# Redesigning a nanobody against formamidopyrimidine-DNA glycosylase

A phenylalanine sits in a loop of formamidopyrimidine-DNA glycosylase, with a proline on one side and a second phenylalanine on the other. This bacterial enzyme, which removes oxidized purines from DNA, is our target, and the starting nanobody is modelled against that loop and the nearby strands. The structures and binding effects described here are all predictions, with no measurements behind them.

Target sequence: MPELPEVETVRRALAQHLCGQEVTAVQVLNPRLRMAVDARALAGLVGLPLQAVNRRGKYLLLLFSGRILVCHLGMSGRFSLSLPGEELPAHTHVVFAFTSRQRLVYVDPRRFGLLLLVDREELIPFFPLGPEPTDVSAVEQQLLVAKKRSKSPVRNVLLDQKIIAGVGNIYANEALFAAGIRPQTPMGRLTRKQISALSVALRQVIERAIAAGGTTLKDGSFRNALGDPGYFAVDLAVYDREGQPCVRCGKGIRRLVLTGRSAYFCPSCQH

Starting nanobody: DVQLQASGGGSVQAGGSLRLSCVASQNLDNFFAIGWYRQVPGSQRERVALINMDGTGYAGSVEGRFTISRDNAKNSIYLQMNNLKPEDSAVYYCRALSSRSYWGQGTQVTVSS

Here is the predicted structure of the unmutated complex.
């Protein structure tokens, strides 16, 4: 599932390769996503330049003059960049052709993604999202409020997009490791010092992941897997590492299930 | 074609409450976002409250006093307005957003001091 660092890497790649170019064609191969893709609306992009690619939380906003394509990758959504004549990946939903002859290809095997075209004047702030995870003081404030109001485990609080935008299970578990906090800890049991440490750790983990994405952009290996968290897995401390040695102390990483999702921690380094 | 029918406006003294309703002609899951906006004569329409896939959001001026909710079985969205102030007097509009915006007819809310 793509999280903020993967989406920011996609944002940068699309901006770098496609901004300033015009759409020459749009082909909807399969309209079935979270909301049905409106092929007639998307055809209206033909002749419009991509002016900018913005991001808020896990949303991509592709600006086409007076129109905005709102994208969310869901659980399995990916973009790829291809050339004419190259074979399209399985589960391709939409293909956007540009004046450079590059094609932007949207792939979503599980169909939970969103591709929604709206008029720019219709786009009033509609994202009821918490602060960006890199804003340490705003994140700390949100977690202090959650300490008073929530009985949920801290890992689940970090997943709530109304509390902090763009954080998913990978980077929630990584931040908790960096802060020395167990993922099952009830939110109310965290000390103010732990909340401060977690807020700093979250920024650091997110910024490191974004930097790692910049490396994959330079070598071009990302072209078939924009938004795939697998490109960042090499640097993970705990996520999906059950039974492997902790990078800090060597103890075996543990796994437990919280509300249907795996959480990972070092039983020695996290309390 | 999407139609939205707003109702529930009226006159109330400051500190009072009102509940606005908006009935859509289709399932609310067909929309990316649904919400309430208000307009005072001579001003631009401003967002009051919104629901989308990430949850709810409120304008700072109404947070803690207003609550947006939805009932998918009735294709309805609601705005519970508590502790009303004269500054809340406006025409209130419901909005549903998909590839385009659909607006309900306004319902007047008047709060007297």
């Amino acid at each position: 599932m793509p999280e903020l660092p993967e989406v920011e890497t996609v944002r940068r790649a699309l901006a770098q390769h496609l901004c300033g170019q015009e759409v020459t064609a749009v082909q909807v191969l399969n309209p079935r996503l979270r909301m049905a893709v409106d092929a007639r609306a998307l055809a209206g992009l033909v002749g419009l330049p991509l002016q900018a690619v913005n991001r808020r939380g896990k949303y991509l906003l592709l600006l086409f003059s007076g129109r905005i394509l709102v994208c969310h990758l869901g659980m399995s959504g990916r973009f790829s960049l291809s050339l004419p004549g190259e074979e399209l990946p399985a589960h391709t939903h939409v293909v956007f052709a540009f004046t450079s002859r590059q094609r932007l290809v949207y792939v979503d095997p599980r169909r939970f993604g969103l591709l929604l075209l709206v008029d720019r004047e219709e786009l009033i702030p509609f994202f009821p999202l918490g602060p960006e995870p890199t804003d340490v003081s705003a994140v700390e404030q949100q977690l202090l409020v959650a300490k008073k109001r929530s009985k949920s485990p801290v890992r689940n609080v970090l997943l709530d997009q109304k509390i902090i935008a763009g954080v998913g299970n990978i980077y929630a578990n990584e931040a908790l490791f960096a802060a020395g906090i167990r993922p099952q800890t009830p939110m109310g049991r965290l000390t103010r010092k732990q909340i401060s440490a977690l807020s700093v750790a979250l920024r650091q983990v997110i910024e490191r992941a974004i930097a790692a994405g910049g490396t994959t952009l330079k070598d071009g290996s990302f072209r078939n897997a924009l938004g795939d968290p697998g490109y960042f897995a090499v640097d993970l401390a705990v996520y999906d590492r059950e039974g492997q040695p902790c990078v800090r102390c060597g103890k075996g990483i543990r796994r437990l299930v919280l509300t249907g999702r795996s959480a990972y921690f070092c039983p020695s380094c996290q309390h | 074609d999407v139609q939205l029918q707003a109702s529930g406006g009226g006159s109330v003294q400051a500190g009072g409450s009102l509940r606005l309703s908006c009935v859509a002609s289709q399932n609310l899951d067909n929309f990316f976002a649904i919400g309430w906006y208000r307009q005072v004569p001579g001003s631009q329409r401003e967002r009051v409250a919104l629901i989308n896939m990430d949850g709810t959001g409120y304008a700072g001026s109404v947070e803690g006093r207003f609550t947006i909710s939805r009932d998918n079985a009735k294709n309805s969205i609601y705005l519970q307005m508590n502790n009303l102030k004269p500054e809340d007097s406006a025409v209130y509009y419901c909005r549903a957003l998909s590839s385009r915006s659909y607006w309900g007819q306004g319902t007047q809310v008047t709060v007297s001091s």

Each candidate makes one or more replacements in the best design so far, called the reference, and is compared with it. Numbering runs sequentially along each chain, without an antibody numbering scheme.

## G55E

What happens when the binder's Gly55, in CDR2, becomes glutamate? The candidate scores below the reference. Glycine only grazes target Pro128, while glutamate rests against target Gln161. Nearby, binder Asp54 loses its hydrogen bond and packing with target Tyr59, which bonds to binder Asn52 instead. That rearrangement may cost more than the new contact returns.

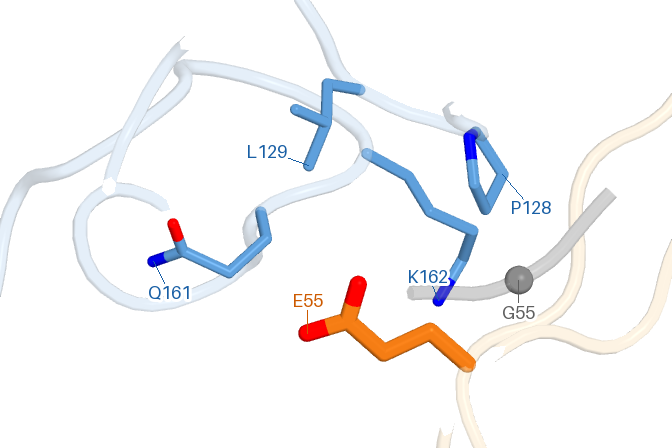
G55E, with the old side chain in gray, the new one in orange, and target Pro128, Leu129, Gln161 and Lys162 in blue. The close-ups each come from a single predicted structure, whose polar contacts are dashed; the text goes by what most predictions agree on, which may be fewer bonds.

## F32V/S98V

How do valines fare in place of Phe32 in CDR1 and Ser98 in CDR3? Together they score far below the reference. Phe32 lies among target Met35, Tyr59, Leu114, Leu116 and Phe126, whereas Ser98 makes only glancing contacts. The candidate cannot be placed reliably. Valine is probably too small to cover that hydrophobic patch, though either replacement could be responsible.

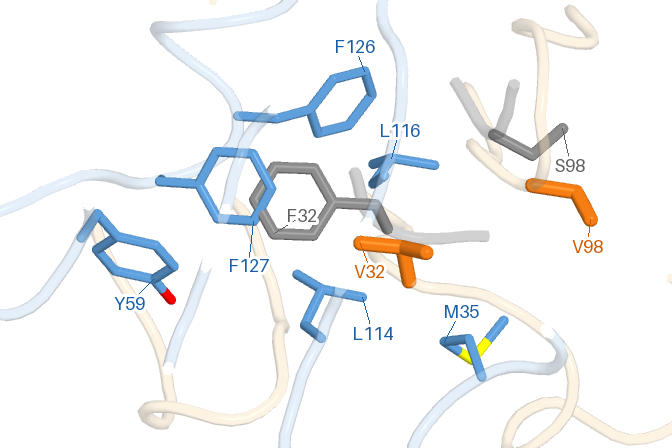
F32V/S98V with target Met35, Tyr59, Leu114, Leu116, Phe126 and Phe127.

## G57V

Does valine suit position 57 in CDR2? This candidate scores below the reference. Valine presses against target Pro128, which glycine hardly reaches, and binder Ser101 gains a backbone hydrogen bond to target Glu122. These added contacts do not explain the decline.

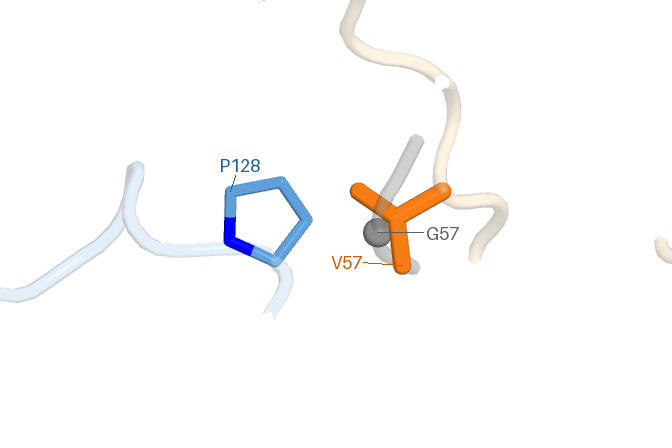
G57V beside target Pro128.

## N52L

Can leucine stand in for Asn52 in CDR2? It scores below the reference. Asparagine hydrogen-bonds to the backbone of target Phe126 and leans on target Pro128. Leucine is similar in size but cannot make that bond, a plausible reason for the loss, although its own placement is uncertain.

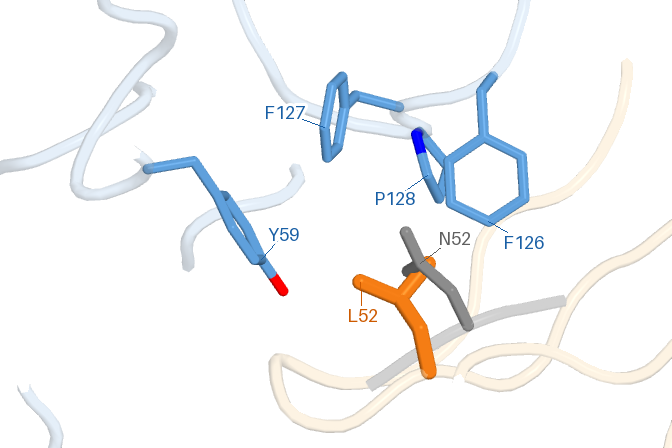
N52L with target Tyr59, Phe126, Phe127 and Pro128.

## G55S

What does serine do at the binder's Gly55? The candidate scores far below the reference. Glycine's faint contact with target Pro128 gives way to a complex with no dependable arrangement. Since both serine and glutamate do worse, this part of CDR2 may need a backbone shape that glycine adopts most easily.

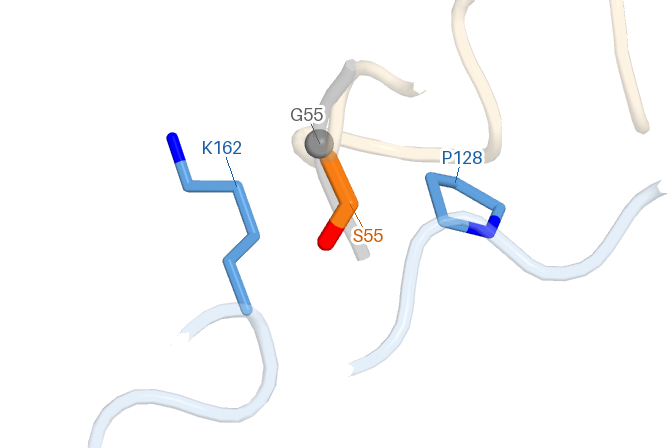
G55S near target Pro128 and Lys162.

## F32W

How does tryptophan compare with the binder's Phe32? It scores far below the reference. Phenylalanine fits among the target's aromatic and aliphatic side chains, including Tyr59 and Leu116, but tryptophan yields no trustworthy model. The larger double ring may not fit the space.

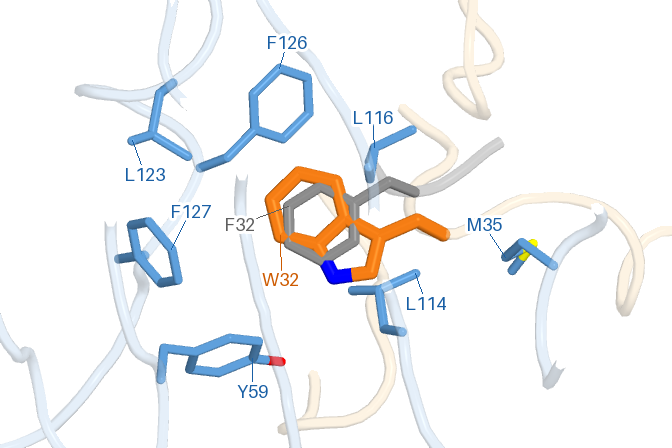
F32W amid target Met35, Tyr59, Leu114, Leu116, Leu123, Phe126 and Phe127.

## S98R

What if Ser98 in CDR3 becomes arginine? The candidate scores above the reference, and S98R is carried forward. Serine skims target Met35, Leu116 and Val118, while arginine settles against Met35, plausibly using the nonpolar stretch of its long side chain.

Binder Ser99 also gains a backbone-to-backbone hydrogen bond with target Asp119. These gains appear to outweigh binder Phe32's lost packing on target Met35 and Phe126.

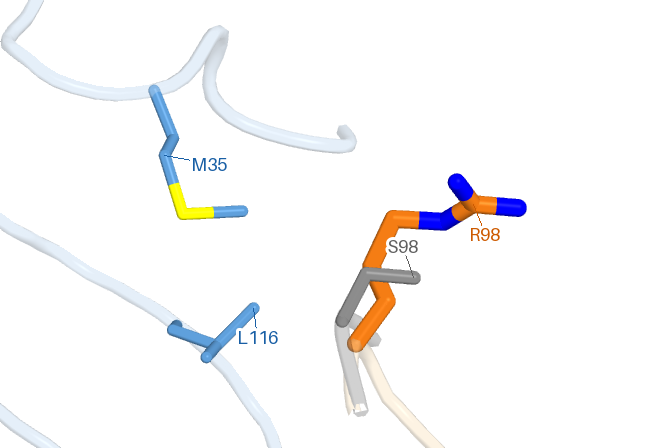
S98R beside target Met35 and Leu116.

## N52D

How does aspartate fare in place of the binder's Asn52? It scores above the reference, so N52D joins S98R. In the outgoing reference, asparagine simply rests on target Pro128. Aspartate has nearly the same shape but forms a salt bridge with target Lys162, the likely source of the gain. Meanwhile, framework Arg47 picks up target Pro128, and binder Asp54 loses contact with target Leu129.

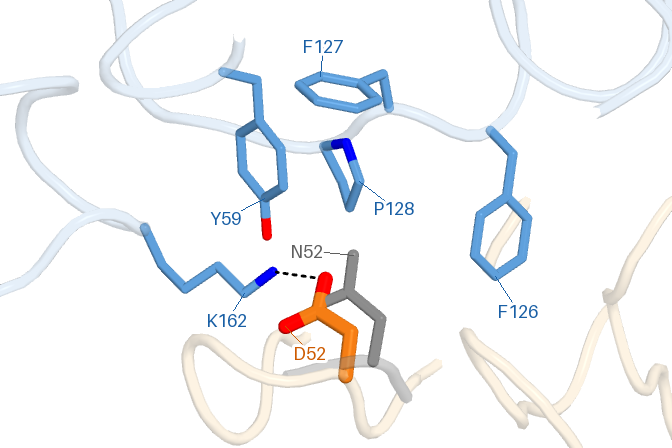
N52D with target Tyr59, Phe126, Phe127, Pro128 and Lys162.

## A33N/D52F

What comes of pairing asparagine at CDR1 position 33 with phenylalanine at CDR2 position 52? The pair scores far below the reference. Before the replacements, Ala33 touches target Phe126 and Asp52 pairs with target Lys162; afterwards, the binder's position is unresolved. Removing the charge and putting a polar amide beside an aromatic ring could both hurt.

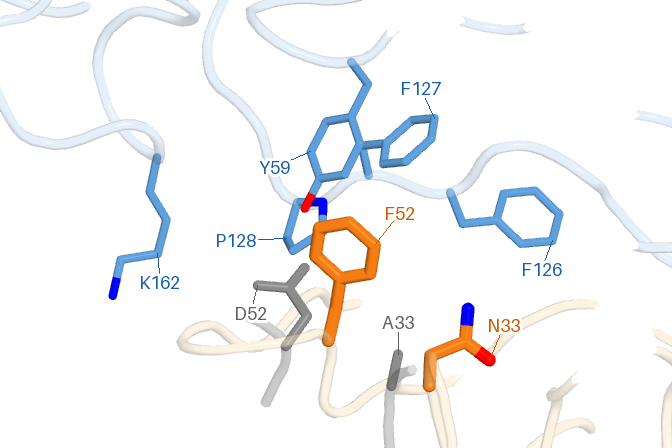
A33N/D52F with target Tyr59, Phe126, Phe127, Pro128 and Lys162.

## A33F/G57Y

What about phenylalanine for the binder's Ala33, together with tyrosine for Gly57? This candidate scores far above the reference and takes its place. Phe33 keeps alanine's partner, target Phe126, but offers it a whole ring. Tyr57 lies against target Pro128, whereas glycine only brushes target Lys162. Binder Leu97 also gains packing on target Val118 and Glu122.

Aromatic rings generally pack well against both phenylalanine and proline, which may explain the gain. Neither replacement is tested alone, however, and valine's earlier result at 57 suggests that merely reaching the proline is not enough.

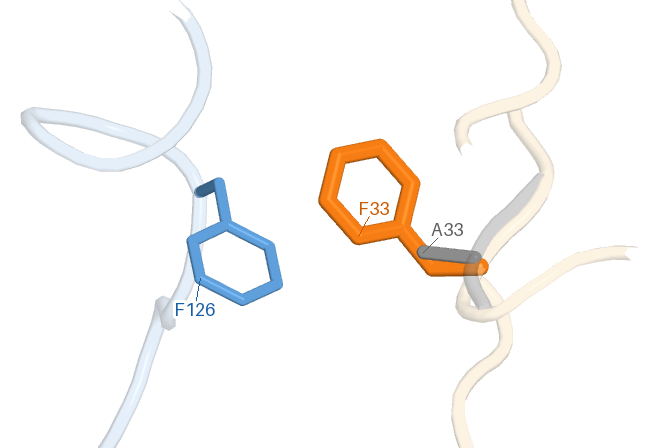
A33F beside target Phe126.

## D54I/S101R

How does the binder respond to isoleucine at Asp54 in CDR2 and arginine at Ser101 in CDR3? It scores far below the reference. Asp54 hydrogen-bonds to target Tyr59 and packs against it and Gln161. Ser101 holds target Glu122 through both backbone and side chain.

The candidate has no reliable placement. Isoleucine cannot make aspartate's hydrogen bond, and arginine, despite its complementary charge, may be too long for serine's role. Their effects cannot be separated.

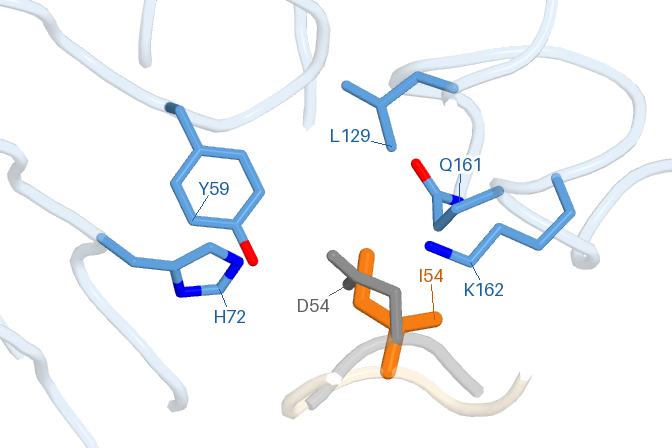
D54I, laid onto the earlier design's pose, with target Tyr59, His72, Leu129, Gln161 and Lys162.

## F32Y/S99F

What follows when the binder's Phe32 becomes tyrosine and Ser99 becomes phenylalanine? The result scores far below the reference. Phe32 now nestles among target Tyr59, Leu114, Leu116, Phe126 and Phe127, and Ser99 pairs its backbone with that of target Asp119. The new contacts cannot be assigned with confidence. A buried hydroxyl at 32, crowding at 99, or both could be responsible.

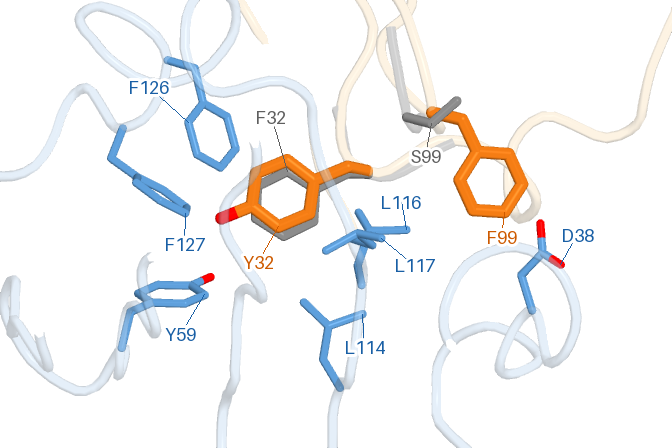
F32Y/S99F, laid onto the earlier design's pose, with target residues including Tyr59, Leu114, Leu116, Leu117 and Phe126.

## S99N

Does asparagine at CDR3 position 99 make a difference? The candidate scores about level with the reference, which keeps its serine. Both residues make the same backbone hydrogen bond with target Asp119, so a modest polar replacement seems to be tolerated.

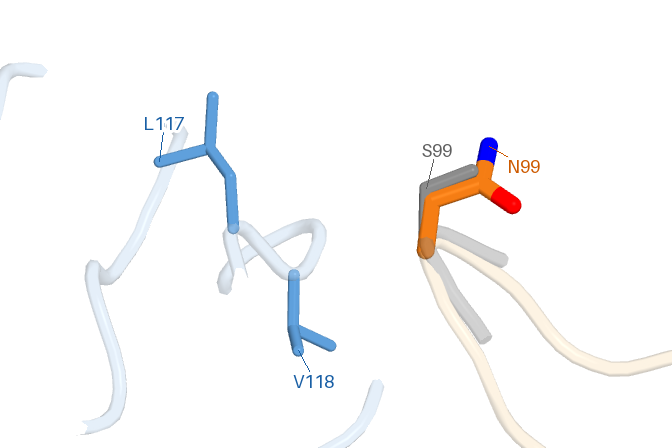
S99N near target Leu117 and Val118.

## D54W

Can tryptophan take over from the binder's Asp54? It scores far below the reference. Aspartate sits against target Tyr59 and Gln161 and hydrogen-bonds to the tyrosine, while tryptophan leaves the complex poorly defined. As with isoleucine, losing a compact hydrogen-bond acceptor is a plausible cause.

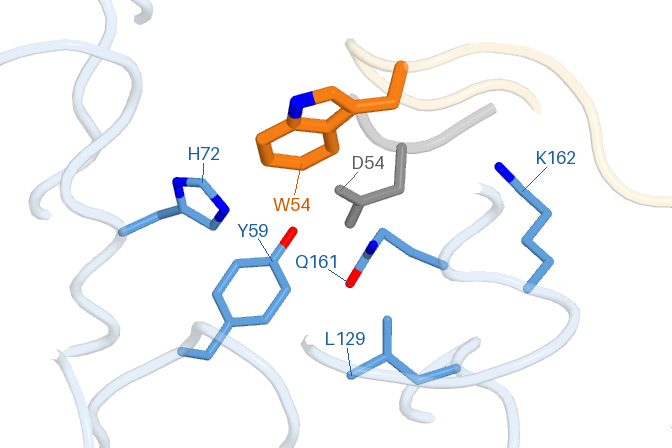
D54W with target Tyr59, His72, Leu129, Gln161 and Lys162.

## Y57N/S99I

Where do asparagine for the binder's Tyr57 and isoleucine for Ser99 lead? This pair scores far below the reference. Tyr57 covers target Pro128 and Ser99 bonds to target Asp119, but no convincing arrangement emerges for their replacements. The missing ring may matter, or branched isoleucine may disturb the backbone pairing.

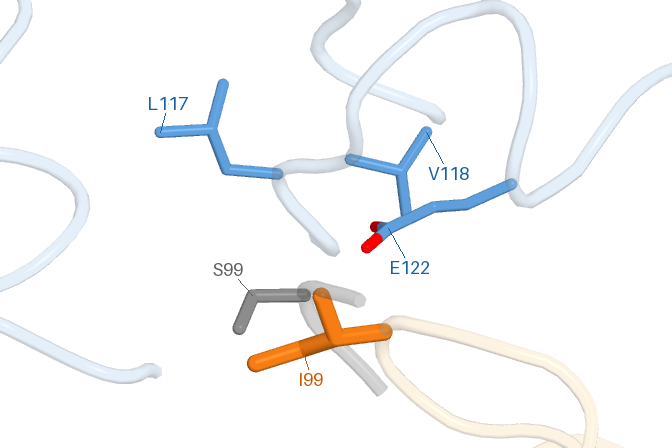
S99I near target Leu117, Val118 and Glu122.

## R100N

What is the effect of replacing Arg100 in CDR3 with asparagine? The candidate scores far below the reference. Arginine only just reaches target Asp119 and Glu122, and asparagine grazes Asp119 alone. Binder Ser99 gains a hydrogen bond to the backbone of target Leu117, while binder Ser101 loses its backbone bond to target Glu122. That loss, along with removing a positive charge near two acidic residues, may account for the drop.

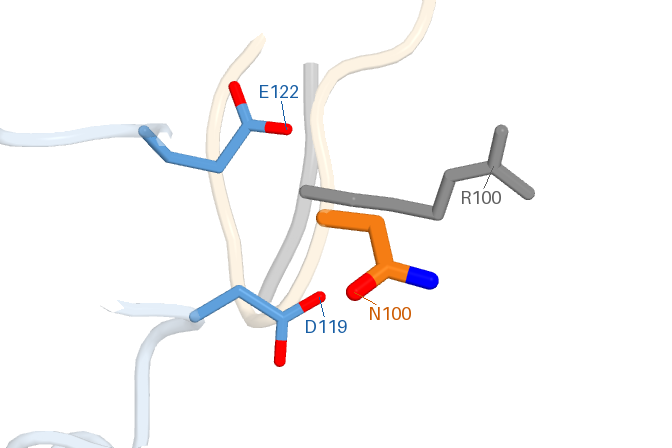
R100N near target Asp119 and Glu122.

## The resulting design

The best design overall is A33F/N52D/G57Y/S98R. It scores far above the starting nanobody, and its interface is predicted with confidence.

Final nanobody: DVQLQASGGGSVQAGGSLRLSCVASQNLDNFFFIGWYRQVPGSQRERVALIDMDGTYYAGSVEGRFTISRDNAKNSIYLQMNNLKPEDSAVYYCRALRSRSYWGQGTQVTVSS

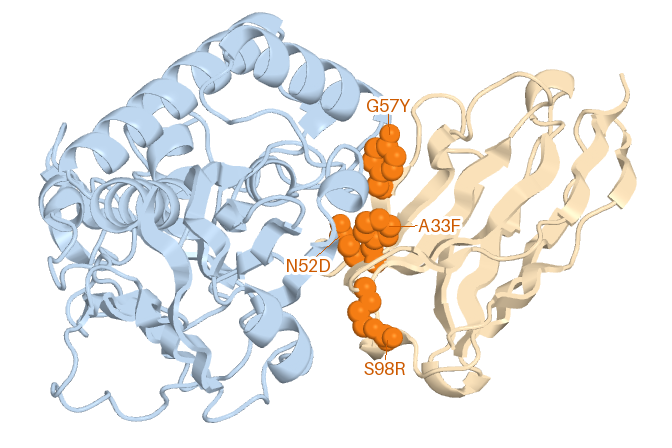
The final complex, with the target in pale blue, the binder in pale orange and the side chains that differ from the start as orange spheres.

## What this target wants from a binder

The predictions favor an aromatic center. Binder Phe32 covers the target patch around Tyr59, Leu114 and Leu116, while binder Phe33 and Tyr57, favored as a pair, meet target Phe126 and Pro128. Around them, binder Met53 rests on target Arg34, Tyr59 and His72, Leu97 on target Val118, and the long Arg98 on target Met35.

The preferred polar contacts use short acidic side chains in CDR2: Asp52 for target Lys162 and Asp54 for target Tyr59. In CDR3, Arg95 and Ser101 hold target Glu122, and either serine or asparagine at 99 supports the backbone bond to target Asp119.

The predictions argue against tryptophan at binder position 32, hydrophobic replacements at 52 or 54 and, less certainly, valine or tyrosine at 32 and bulky nonpolar residues at 99. They also favor keeping the binder's Gly55 and Arg100, where replacements prove costly even though these residues make little direct contact.